# Minibinder interface review: protein-export protein SecB

Target, SecB: MAEENSQNANAAGGSQAADQNKQQLQFAVQRIYVKDISFEAPNSPAVFQQPFKPKVSLDLNTSSRKVGDDLFEVVIKVTAQVKHSEEGTTSFLAEIEQAGLFRISGIEGAQLEHTLGAFCPNVLFPYARECVDNLVNRGGFPPLMLAPVNFEAIYAQKKKREAEQAQQQGEQTTQ

Starting binder: GESRIDIEIEITYYGKGTYLEIKMVVYLVEEDKDGNDHRYLVSITYIEYRKDSNGNWYLTSFETEYYDDNQ

Predicted complex (target, then binder):
């Protein structure tokens, strides 16, 4: 049952024409580190007397650069600006540049772009989130309980938008 | 064009601090050819936590809605 059906499934999905030529993705996280970190709570202690109904704005920026043979630094910059209430003053501002050094070989072009733009940020975000939560706690504020961010979904939406913009340019000649 | 991610989060406490709801809205922000920023809704996540008698929060609901660009 299983193994002959598996061989048929492999043949159906197959790139068996070049089994010694299969690209070997090698991916390793060599180091995770913080490049920059800051926290400001400009209205403490007075702000603690007000009900905490936070309005949180998070801005995330990602970047990558090649720093050696098959070696890439990926950085996510997380900037959290939190108002104590909708009409309130600032509770705090927190910022972290969370970095990772990644060894990536055996892929190029679009697959490498996706790895650097989605996969690596997914690896780094939990570390950045933990750092932000720690800063918030040290500031005397309740935890933000940040939800996971799905960088794969964001990357997919970006690629879909790019494809549609190219399609719309082809159609705008009728107006 | 350069792009970034904007996230807006609303946190509401109920039940005298034993129940909380989180609404997280994720946008892709892209600069167009004229230098103007445009926000595209990617997802909305609704999260519910409850606090047990030991003071520990536990997750009771996690739902994400994804949006496409047919808007």
């Amino acid at each position: 049952m299983a193994e002959e059906n598996s061989q048929n499934a492999n043949a159906a999905g197959g790139s068996q024409a070049a089994d010694q030529n299969k690209q070997q993705l090698q991916f390793a996280v060599q180091r995770i580190y913080v490049k920059d970190i800051s926290f400001e709570a400009p209205n403490s202690p007075a702000v603690f007397q007000q009900p905490f109904k936070p309005k949180v704005s998070l801005d995330l920026n990602t970047s990558s650069r090649k720093v050696g043979d098959d070696l890439f630094e990926v950085v996510i910059k997380v900037t959290a600006q939190v108002k104590h209430s909708e009409e309130g003053t600032t509770s705090f501002l927190a910022e972290i540049e969370q970095a990772g050094l990644f060894r990536i070989s055996g892929i190029e072009g679009a697959q490498l772009e996706h790895t650097l733009g989605a996969f690596c940020p997914n690896v780094l975000f939990p570390y950045a989130r933990e750092c932000v939560d720690n800063l918030v706690n040290r500031g005397g504020f309740p935890p933000l309980m940040l939800a996971p961010v799905n960088f794969e979904a964001i990357y997919a939406q970006k690629k879909k938008r790019e494809a549609e913009q190219a399609q719309q340019q082809g159609e705008q000649t009728t107006q | 064009g350069e792009s970034r991610i904007d996230i807006e989060i609303e946190i509401t406490y109920y039940g005298k601090g034993t129940y909380l709801e989180i609404k997280m809205v994720v946008y892709l922000v892209e600069e167009d050819k004229d230098g103007n920023d445009h926000r595209y809704l990617v997802s909305i996540t609704y999260i519910e936590y409850r606090k047990d008698s030991n003071g520990n929060w536990y997750l009771t609901s996690f739902e994400t809605e994804y949006y496409d660009d047919n808007q």

All structures and binding outcomes described here were predicted by computation, and none was measured in an assay.

## The face of the binder's sheet

Round 1 made the replacement V42T in the starting design, the first parent. Binder V42, on strand 3, lay against A153, I154 and Q157 of a target helix. The predicted effect was neutral, and the parent was kept. The variant could not be placed reliably, but threonine's similarity to valine in size and branching may explain the tolerance.

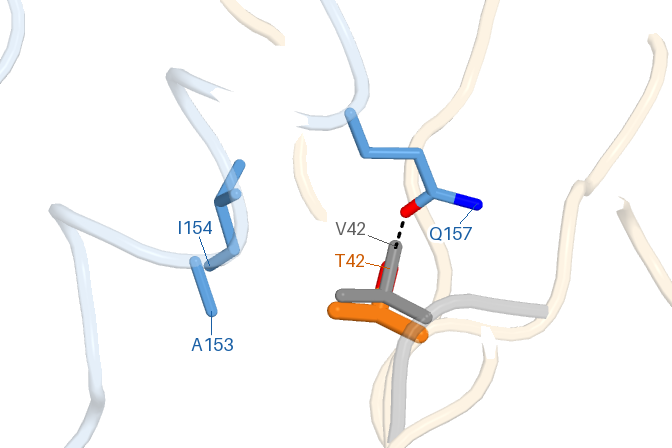
V42T beside target A153, I154 and Q157, with the old side chain in gray, the new one in orange and target residues in blue. Only one of the repeated predictions is pictured each time, with dashes for its possible hydrogen bonds; some don't hold up in repeat predictions, and the text doesn't count them.

Round 2 tried V42Y at the same helix contact. The calculation disfavored it. No dependable structure emerged, though together with the threonine result this suggested a site with too little room for an aromatic ring.

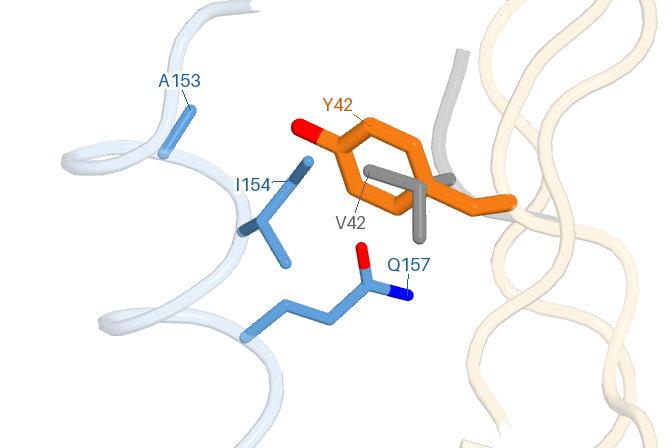
V42Y with target A153, I154 and Q157.

Round 3 introduced M24V on binder strand 2, where methionine rested on target A147. It was predicted to impair binding. The new contacts were uncertain, but a short, branched valine probably could not reach as far toward this target loop.

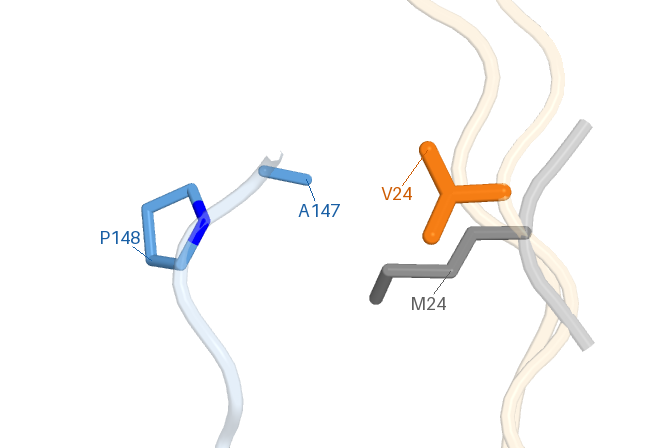
M24V near target A147 and P148.

## Along the target helix

Round 4 combined L28Q+Y66L. Binder L28, on strand 2, had touched target Q157 and K158, while Y66, on strand 4, hydrogen-bonded to target N150 and lay against A153. Predicted binding was about the same, so neither replacement was kept. Q28 met target I154 and K158 and hydrogen-bonded to R161, whereas L66 only grazed target N150. Binder Y40 lost its hydrogen bond to R161, and binder V26 and V42 lost contact with target I154 and Q157, respectively. Gains and losses may have cancelled.

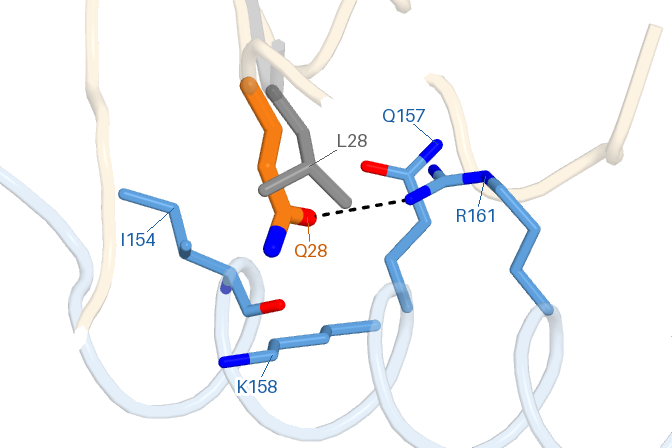
L28Q among target I154, Q157, K158 and R161.

In round 5, Y66H alone replaced the tyrosine that met target N150 and A153. The predicted effect was negative. Without a trustworthy model of the complex, one could only infer that the smaller, more polar ring covered the start of the helix less well.

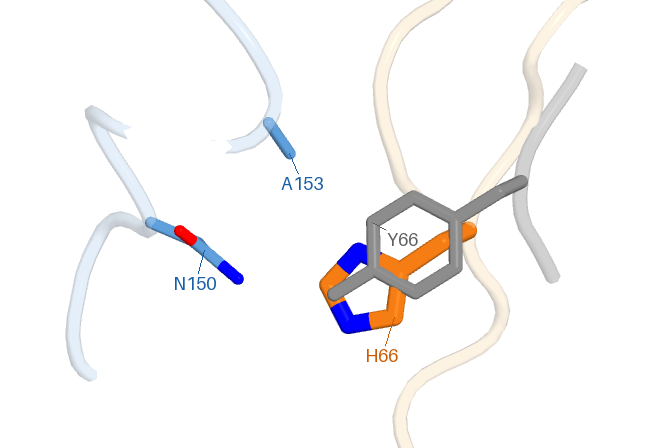
Y66H with target N150 and A153.

Round 6 changed that tyrosine together with a residue in the binder's tail, as Y66S+D69R. D69 had formed a salt bridge with target K160 while sitting near the like-charged E164. The pair was disfavored by the calculation, and its placement was unresolved. Serine may have given up useful packing, or arginine may have been repelled by K160, but the two effects could not be separated.

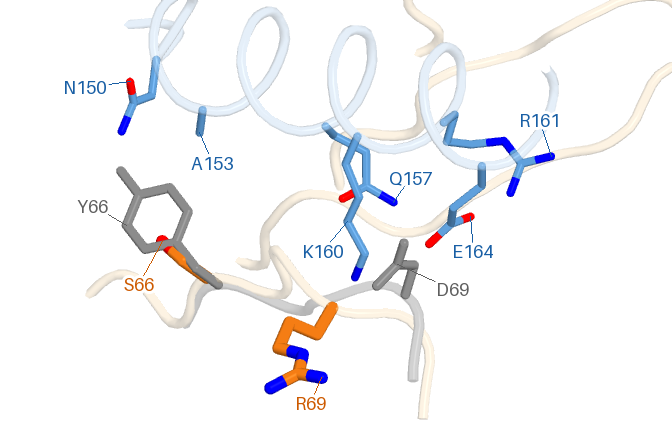
Y66S+D69R with target residues including N150, A153, K160 and E164.

## The paired strands and the binder's tail

Round 7 placed I7S in binder strand 1. I7 paired through its backbone with target L58 and nestled against L58 and L60. This replacement was predicted to impair binding. No reliable geometry was obtained, but serine likely removed the nonpolar cover that supported the strand pairing.

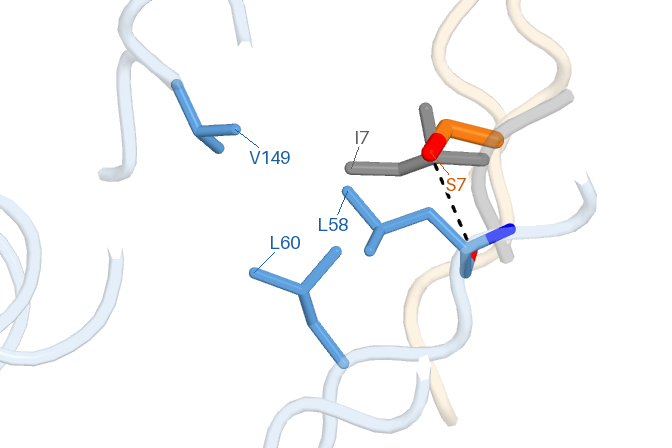
I7S opposite target L58, L60 and V149.

Round 8 tested D69W, replacing the salt-bridge partner of target K160. The calculation showed no clear preference, and the parent stayed. Tryptophan found no lasting contact with the target, and binder V42 lost its contact with target Q157. The salt bridge from position 69 therefore seemed to contribute little, as is common for exposed ion pairs.

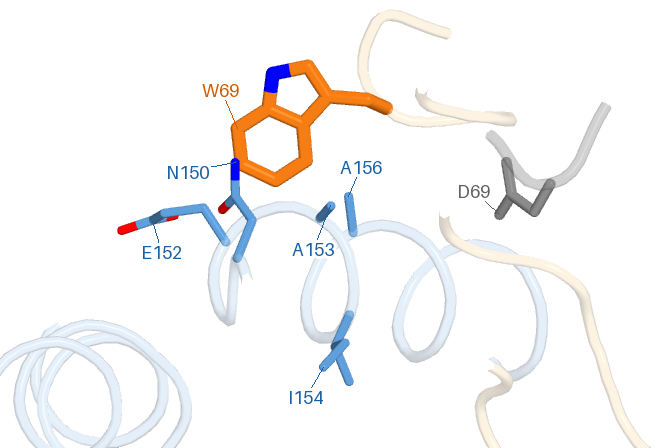
D69W, with the old binder laid onto the new pose, near target N150, E152, A153, I154 and A156.

Round 9 made two conservative replacements, D6E+I7L. Binder D6 had sat near the like charge of target D59, and I7 against target L58 and L60. Predicted binding hardly moved, and the pair was dropped. The contacts could not be assigned, although retaining an acid at position 6 and a hydrophobic side chain at position 7 plausibly preserved the existing balance.

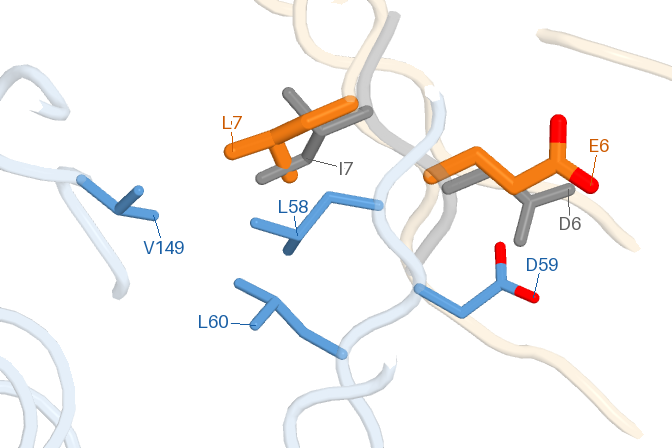
D6E+I7L with target L58, D59, L60 and V149.

Round 10 returned to the aspartate beside target K160 and E164 with D69F. The predicted effect was neutral, leaving the starting design as the parent. The binding mode was uncertain, but as with tryptophan, an aromatic group in the tail appeared to offer nothing.

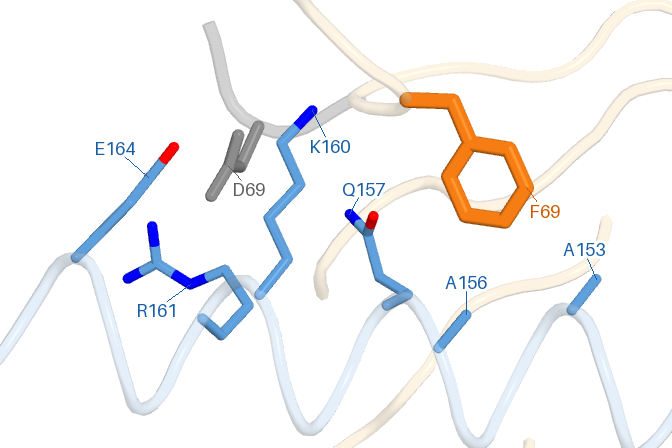
D69F, laid onto the parent's pose, near target Q157, K160, R161 and E164.

## The target loop and the charged end of the helix

Round 11 brought I47Q to binder strand 3, where isoleucine had leaned on target A147. The predicted effect was positive and large, and this variant became the parent. Glutamine kept the A147 contact and added a hydrogen bond to the backbone of target M145. Elsewhere, the backbone of binder L41 gained a hydrogen bond to target Q157, while binder I7 ceased to pack against target L58. A loop can expose polar backbone groups even when its side chains are hydrophobic, and glutamine probably satisfied one that isoleucine could not.

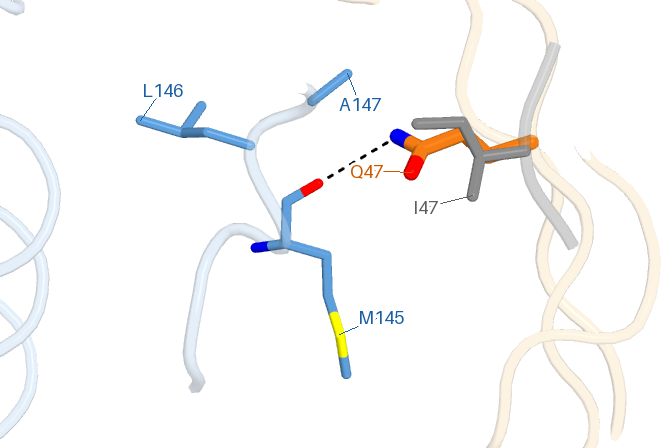
I47Q against target M145, L146 and A147.

Round 12 tried D69T in this parent, where D69 only brushed target E164. Computed binding was essentially unchanged, so aspartate remained. Threonine made just a glancing contact with target K160, consistent with a peripheral position.

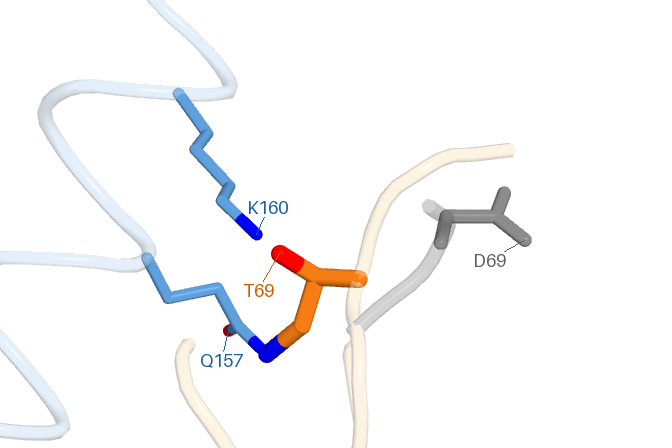
D69T near target Q157 and K160.

Round 13 paired I9R+F62H. Binder I9, on strand 1, had made both backbone and packing contacts with target V56, and F62, on strand 4, had covered target P148. The calculation disfavored the combination, and it was set aside. R9 retained the V56 contacts, reached target L144 and L146, and hydrogen-bonded to the backbone of L144 and M145, while H62 scarcely met P148. Binder I7 regained its packing against target L58, but target M145 lost its contact with binder I22 and its hydrogen bond from binder Q47. Arginine may have competed with Q47 for the loop backbone, although histidine could also have been responsible for the decline.

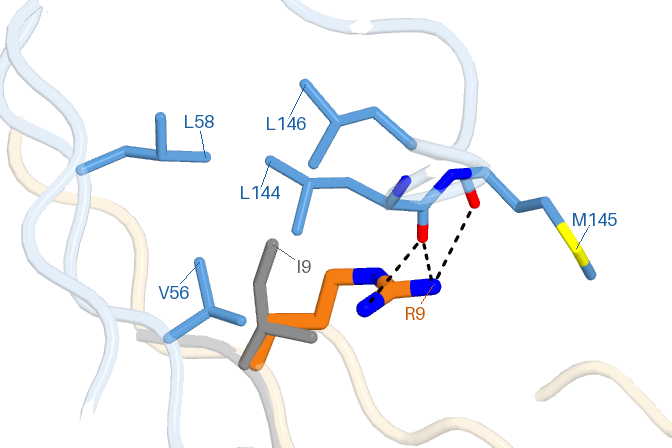
I9R with target V56, L58, L144, M145 and L146.

Round 14 examined E30Q+D69I. Binder E30, on strand 2, had formed a salt bridge with target R161, and D69 lay at the fringe of target E164. The calculation rated the variant about level with the parent, which was retained. Q30 still touched R161 without the ion pair, and I69 skimmed target Q157 and K160. Binder E2 and S3 lost their hydrogen bonds to target K158 and T62, respectively. These outlying polar contacts appeared to carry little weight.

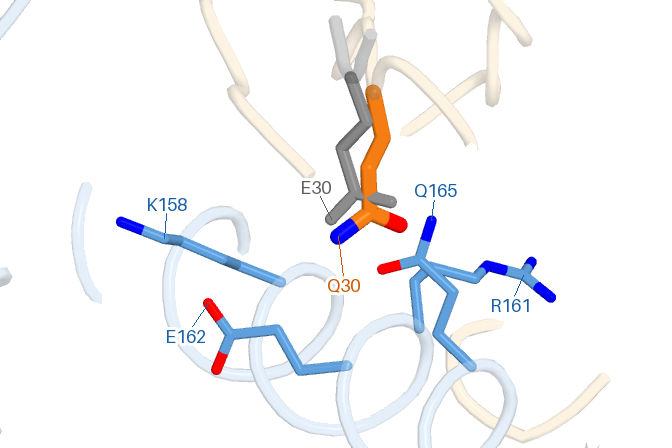
E30Q among target K158, R161, E162 and Q165.

## The loop's flanks and the neighboring strand

Round 15 applied L20A+F62M. Binder L20, on strand 2, had no persistent target contact, and F62 rested on target P148. The pair was predicted to improve binding, and both replacements joined I47Q in the parent. A20 lightly touched target M145, M62 held no steady contact in this model, and binder Y13 gained packing against target F52. Reduced bulk may have let the sheet settle differently, but the direct contacts did not explain the gain, and neither replacement was tested alone.

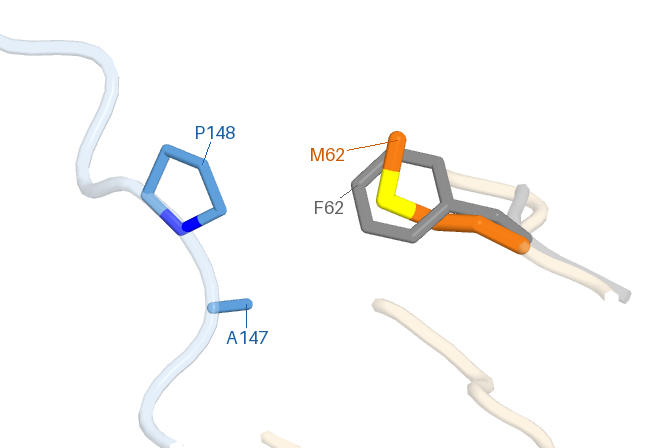
F62M beside target A147 and P148.

Round 16 made I9E, replacing the isoleucine that paired with and lay against target V56. The calculation favored it, and it was carried forward. Glutamate preserved both the backbone hydrogen bond and the packing with V56, while distant binder D69 gained a salt bridge with target R161. The local contacts did not account for the improvement. Attraction to nearby target K55 was one possibility, compatible with the result for I9R+F62H, but no such contact was modelled for E9.

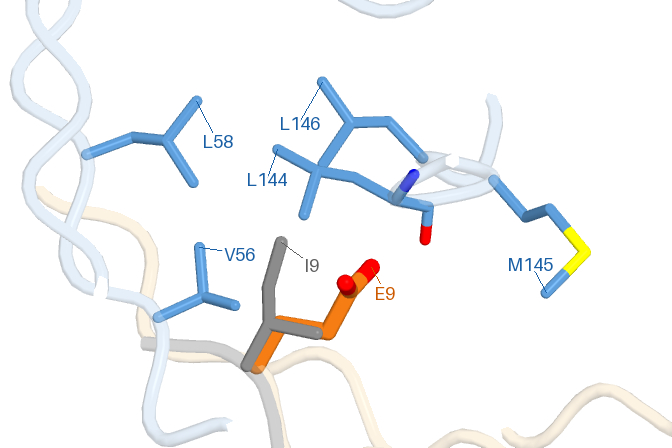
I9E with target V56, L58, L144, M145 and L146.

## The whole interface

The best design carried I9E+L20A+I47Q+F62M and was predicted to bind far better than the start. Its interface was modelled with confidence, and in that complex binder M62 did rest on target P148.

Final binder: GESRIDIEEEITYYGKGTYAEIKMVVYLVEEDKDGNDHRYLVSITYQEYRKDSNGNWYLTSMETEYYDDNQ

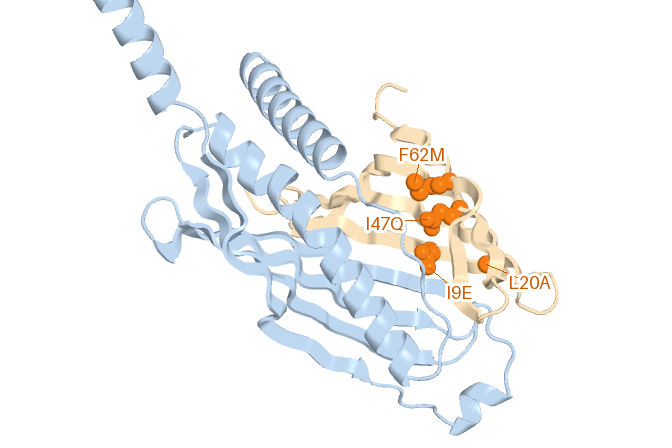
The final complex, with SecB in pale blue, the binder in pale orange and side chains that differ from the start as orange spheres.

The predictions favored a binder that paired an edge strand with SecB, using the backbone at positions 3, 5, 7 and 9 against target T62, L60, L58 and V56. Nonpolar I5, I7 and I11 lined this strand, and position 7 appeared to need a hydrophobic side chain, whereas position 9 did better with glutamate than isoleucine.

At the target loop, the clearest preference was for glutamine at binder position 47, within hydrogen-bonding reach of the target M145 backbone. Binder I22, Y49 and W57 surrounded that methionine. Binder position 24 favored methionine over valine, and A20 and M62 were favored as a pair. Against the target helix, position 42 suited a small branched residue, and position 66 suited tyrosine, with leucine tolerated alongside L28Q.

The calculations argued against bulk at binder position 42, shortening at 24, serine at 7, smaller polar residues at 66, and the I9R+F62H combination. Varying position 69 brought no predicted gain, so the strand pairing and the loop around target M145 appeared to matter more than the salt bridges at the rim.